# A minibinder against shikimate kinase

The target is shikimate kinase from Actinomycetes.

Target sequence: MIVLLTGMSGAGKTAALRELASRGHAVQDLDYEGYSVLVANPEQPVGWEQRWDLGKVRTLLDAHADGTLFVAGTVHNQGELYDRFGAVVLLTAPPSVLLERIEARTDNPYGKDAAGRAQIEHDIVAVEPLLRRRATHVLSTDRPSSQVADDLERIASGSSPPR

Starting binder sequence: DEDEESEEEAEKKFSLMISLFYVMNSKHFPKFLEQKRKIIFEEDIPDFQKIAEKTLGFLLKLIEIFKAAGETEKVEDLEELYEEIKEKVESQ

All complexes were modeled, so the structures and binding outcomes are predictions, not measurements.

## The contacts with target D123 and W48

Step 1 changed the starting binder from K to A at position 13. The variant was predicted to gain affinity and became the reference, the design on which further mutations were made. In helix 1, K13 had packed against target D123 and formed a salt bridge with it, whereas alanine only grazed target D123 and V127. Binder L20 now reached target Y110, and the backbone of binder F21 hydrogen-bonded to target N108, though binder F14 and M17 lost some packing. Removing the long lysine may have let the helix settle differently, outweighing the lost charge pair.

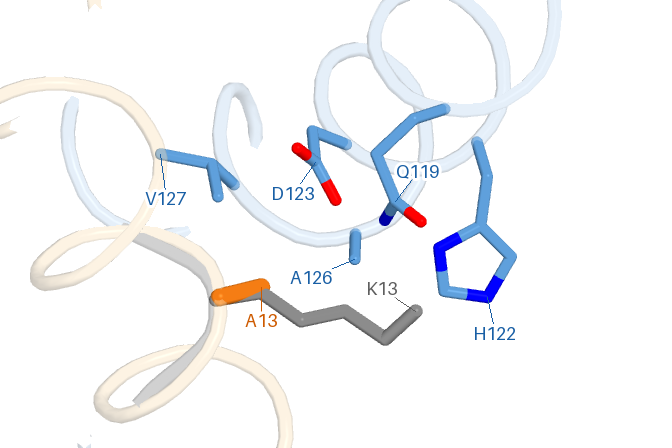
K to A at position 13 near target D123 and V127, with the old side chain gray, the new one orange and target residues blue. These views use one predicted model apiece and draw its polar contacts as dashes; some don't hold up in repeat predictions, and the text doesn't count them.

Step 2 introduced K to M at position 36, which raised predicted binding and gave the next reference. Both side chains packed from helix 2 against target W48, and binder I40 now joined that contact. Methionine has about the reach of lysine without its charge, which probably suited the indole ring's largely nonpolar surroundings.

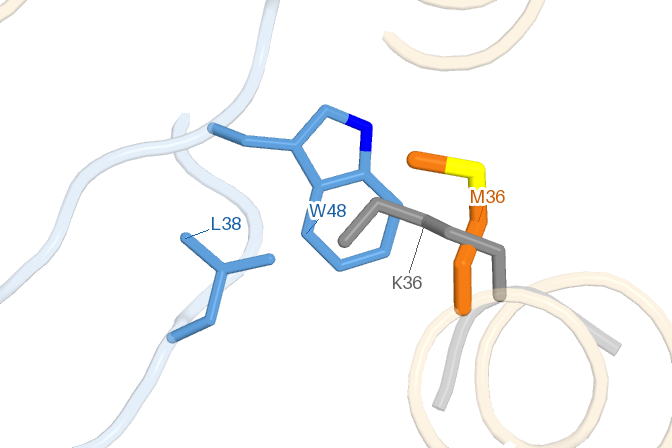
K to M at position 36, with target L38 and W48.

## Binder helix 3

Step 3 applied I to V at position 65, and the mutation was computed to be binding-neutral. Isoleucine had touched target P109 and Y110, while the shorter valine kept only P109. The tyrosine contact from this position appeared dispensable. The reference retained I65.

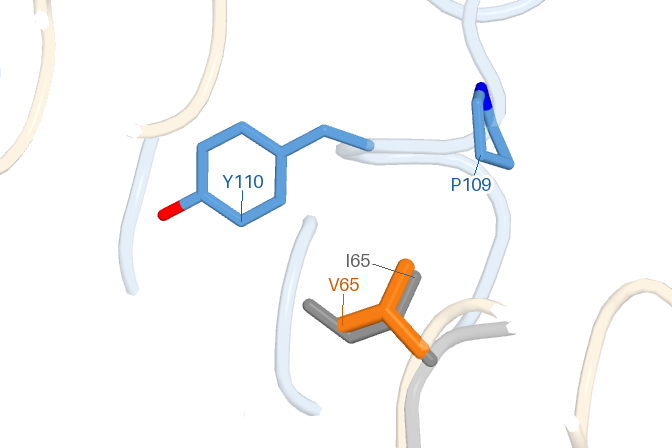
I to V at position 65, with target P109 and Y110.

In step 4, swapping I for V at position 51 left an equally good binder in the model. Valine stayed against target P42 but no longer reached target A40, suggesting that this loop tolerated a slightly smaller hydrophobic partner. The mutation was not kept.

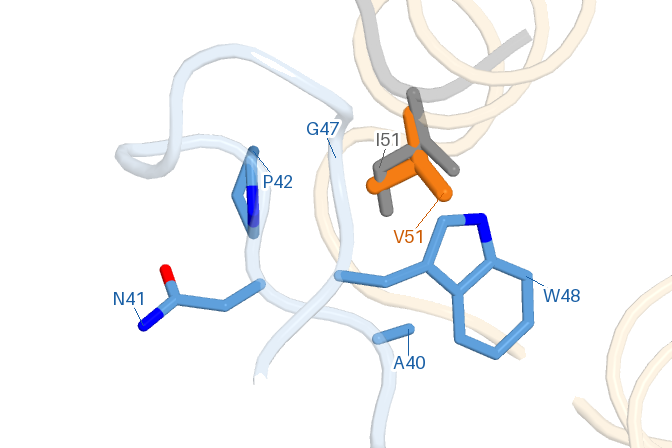
I to V at position 51, with target A40 and P42.

## The second half of binder helix 1

Step 5 was Y to F at position 22, and the short version of the prediction was likely no change. Phenylalanine preserved the packing on target S36 and Q50 and also touched target D31. The hydroxyl seemed to add little in this design, and Y22 stayed.

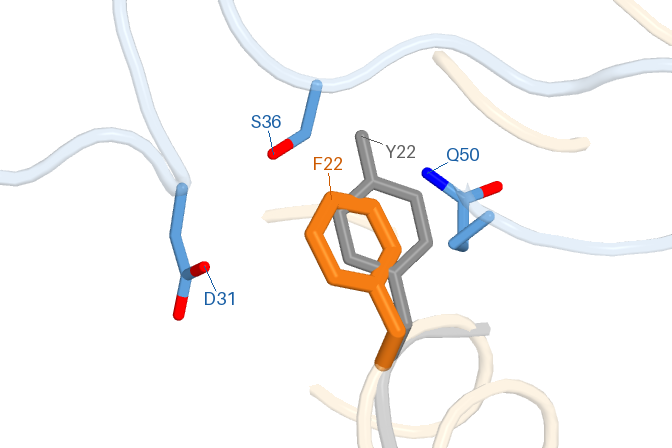
Y to F at position 22, with target D31, S36 and Q50.

Step 6 combined M to Y at position 17, M to L at position 24 and K to R at position 27. There was reason to expect neither stronger nor weaker binding. Y17 kept methionine's contacts with target M8 and D123, exchanged target V127 for S9 and I120, and hydrogen-bonded to the S9 backbone. Binder L24 still lay on target P109 and Y110, and binder R27 on target Y32. The new hydrogen bond brought no net benefit in this combination, and the reference was unchanged.

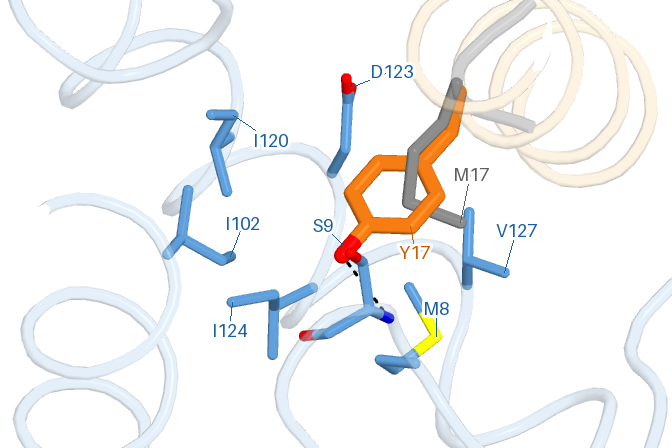
M to Y at position 17, with target M8, S9, I120, D123 and V127.

Step 7 changed F to N at position 21, and the variant was predicted to keep the reference's affinity. The ring had packed among target S9, I102, Y110 and I120. Asparagine gave up both isoleucines but hydrogen-bonded to target S9 and R105, while retaining Y110 and the backbone bond to target N108. Polar bonds may have compensated for the lost hydrophobic packing. F21 remained in the reference.

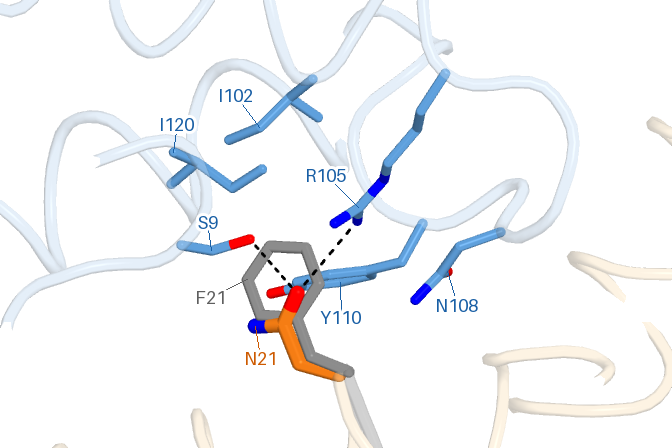
F to N at position 21, with target S9, I102, R105, Y110 and I120.

Step 8 introduced M to L at position 24 alone, leaving predicted binding intact. Leucine covered target P109 and Y110 as methionine had, so either nonpolar side chain seemed adequate on these rings. It was not carried forward.

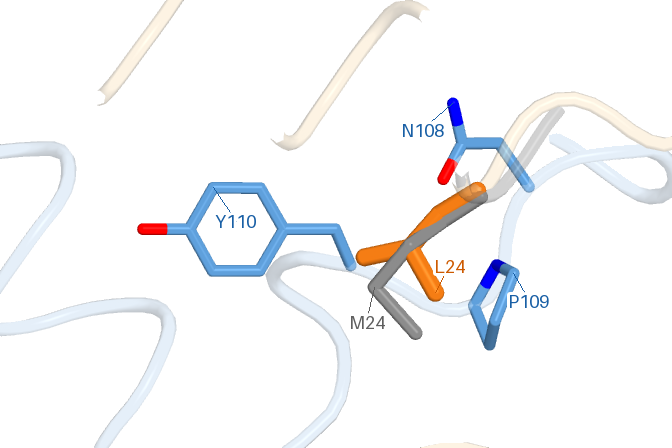
M to L at position 24, with target P109 and Y110.

## Around target W48, R133, P109 and Q50

Step 9 applied M to R at position 36, which disfavored binding in the model and was dropped. Arginine still packed on target W48, but binder I39 lost that contact as binder F32 gained it. Although arginine can stack on tryptophan, both it and lysine ranked below methionine here, pointing to a preference for an uncharged side chain.

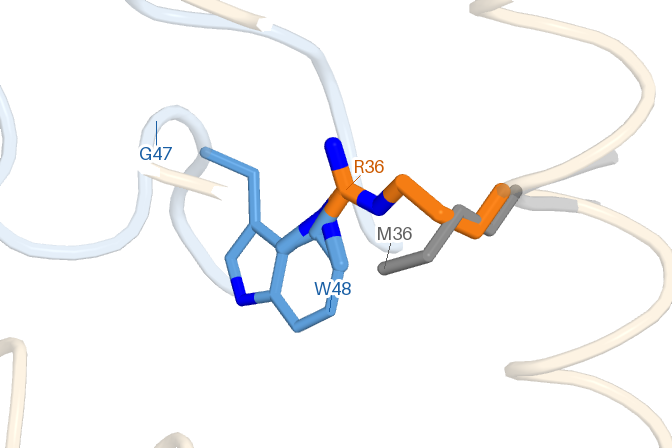
M to R at position 36, with target G47 and W48.

In step 10, swapping E for K at position 7 left a binder predicted to be just as good. The salt bridge from early helix 1 to target R133 disappeared, and lysine merely brushed target L130. Exposed charge pairs often contribute little because water competes for them, which may have applied here. E7 was retained.

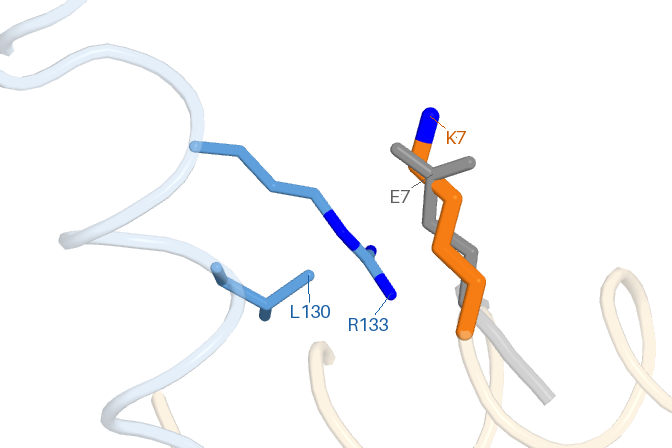
E to K at position 7, with target L130 and R133.

Step 11 was A to V at position 69, in helix 3. In short, the model suggested no change. Alanine had scarcely reached target P109, whereas valine packed on it and on target D113. Binder I65 lost its own contact with P109, so packing may simply have been redistributed. The reference kept A69.

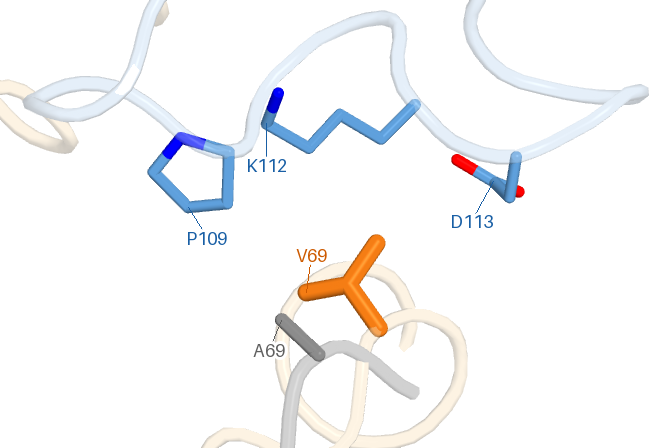
A to V at position 69, with target P109 and D113.

Step 12 tried Y to H at position 22, and binding was expected to be neither stronger nor weaker. The smaller ring held on to target Q50 but lost target S36. As in step 5, the identity of the aromatic ring seemed to matter little, and tyrosine stayed.

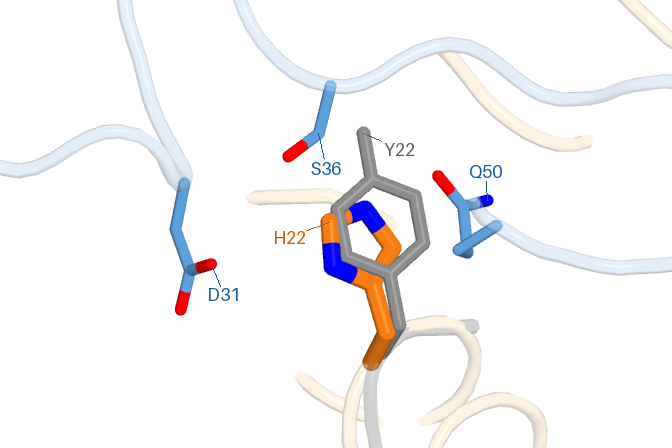
Y to H at position 22, with target S36 and Q50.

## The target's S9 loop and L38 strand

Step 13 combined E to K at position 11, M to Y at position 17 and I to F at position 39. This variant gained predicted affinity and became the reference. K11 gave up glutamate's hydrogen bond to target H76 and most of its contact with target L130. Y17 again bonded to the target's S9 backbone and packed on M8, S9 and D123, losing V127. In helix 2, F39 replaced isoleucine against target W48, which binder Q35 now also touched. Aromatic packing and the backbone bond were plausible contributors, but none of the mutations was tested alone, and Y17 had also been part of the neutral step 6.

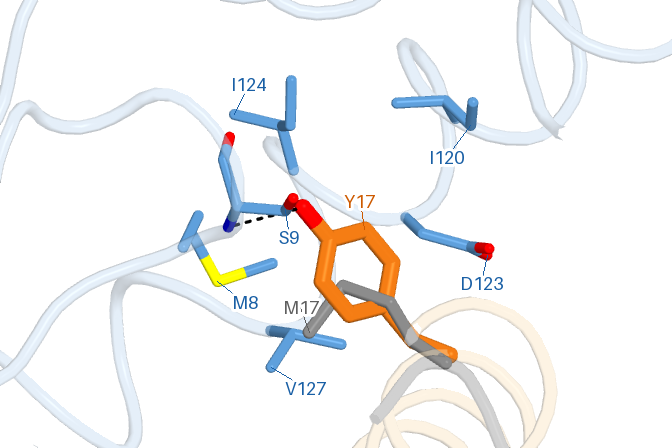
M to Y at position 17, with target M8, S9, D123 and V127.

Step 14 introduced Q to W at position 35, lowering predicted binding. Glutamine had packed on target L38 and W48. Tryptophan kept both, added target V39 and A40, and hydrogen-bonded to the L38 backbone. However, binder M36 and F39 lost W48, and binder N25 lost its hydrogen bond to target Y32. The bulky ring probably displaced contacts worth more than its own, and it was discarded.

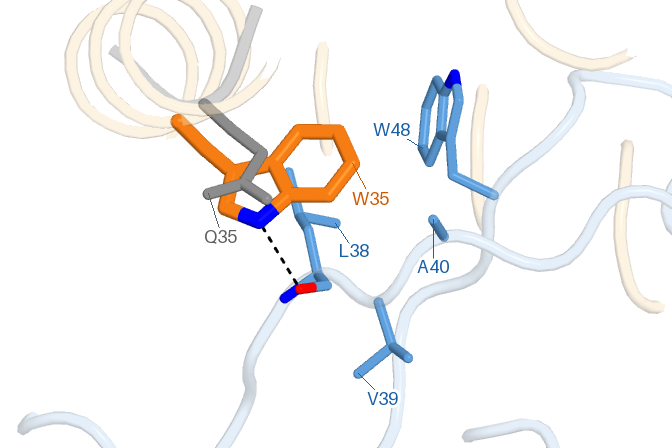
Q to W at position 35, with target L38, V39, A40 and W48.

Step 15 applied F to E at position 21, which strongly disfavored binding in the model. Glutamate formed a salt bridge with target R105 and a hydrogen bond to target S9, but lost target I102 and I120. Asparagine had lost the same isoleucines harmlessly on the earlier reference, so the likely extra cost was placing a charge in a partly hydrophobic pocket. F21 was kept.

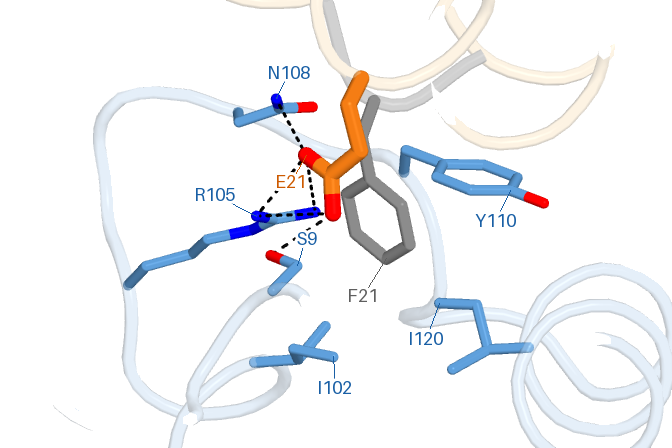
F to E at position 21, with target S9, I102, R105 and I120.

Step 16 swapped in F to N at position 21, M to L at position 24 and I to V at position 51, leaving a weaker predicted binder that was not adopted. N21 again traded target I102 and I120 for hydrogen bonds to S9 and R105. L24 kept target P109 and Y110, while V51 kept target P42 and G47 but lost A40 and W48. Each mutation had been neutral alone on the earlier reference. Small packing losses may have accumulated, or the step 13 mutations may have changed what was tolerated; the contacts could not distinguish these explanations.

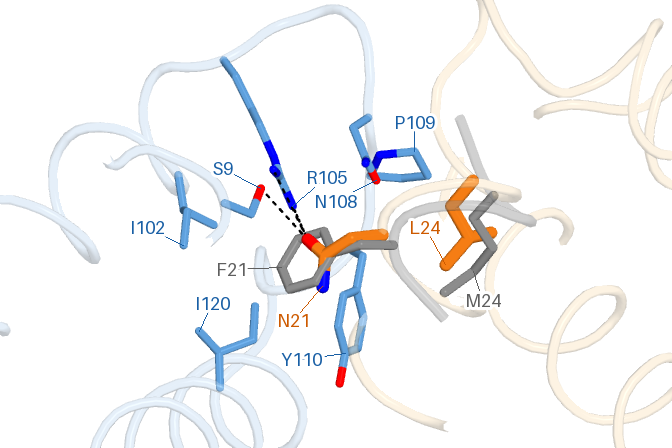
F to N at position 21 and M to L at position 24, with target S9, I102, R105, P109, Y110 and I120.

## The whole interface

The best design came from step 13 and carried K11, A13, Y17, M36 and F39. It was predicted to bind far better than the starting binder, with a confidently modeled interface.

Final binder sequence: DEDEESEEEAKKAFSLYISLFYVMNSKHFPKFLEQMRKFIFEEDIPDFQKIAEKTLGFLLKLIEIFKAAGETEKVEDLEELYEEIKEKVESQ

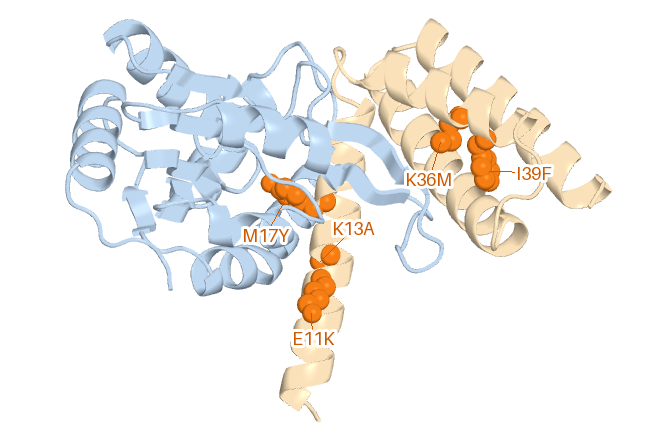
The final complex, with the target pale blue, the binder pale orange and side chains that differ from the start as orange spheres.

The predictions favored uncharged packing around target W48, with methionine at binder position 36 and support from F39 and I51. Along helix 1, they favored a small residue at 13 and, most dependably, phenylalanine at 21 against target I102, Y110 and I120. Binder F14 packed on target V127 and L131 but was never varied. Y17, bonded to the target's S9 backbone, was favored only together with K11 and F39.

Similar side chains were tolerated individually at binder positions 22, 24, 51, 65 and 69, and the salt bridges from positions 7 and 13 appeared expendable. The predictions argued against positive charge at 36, tryptophan at 35, assuming that neutral mutations stay neutral when combined, and above all glutamate at 21.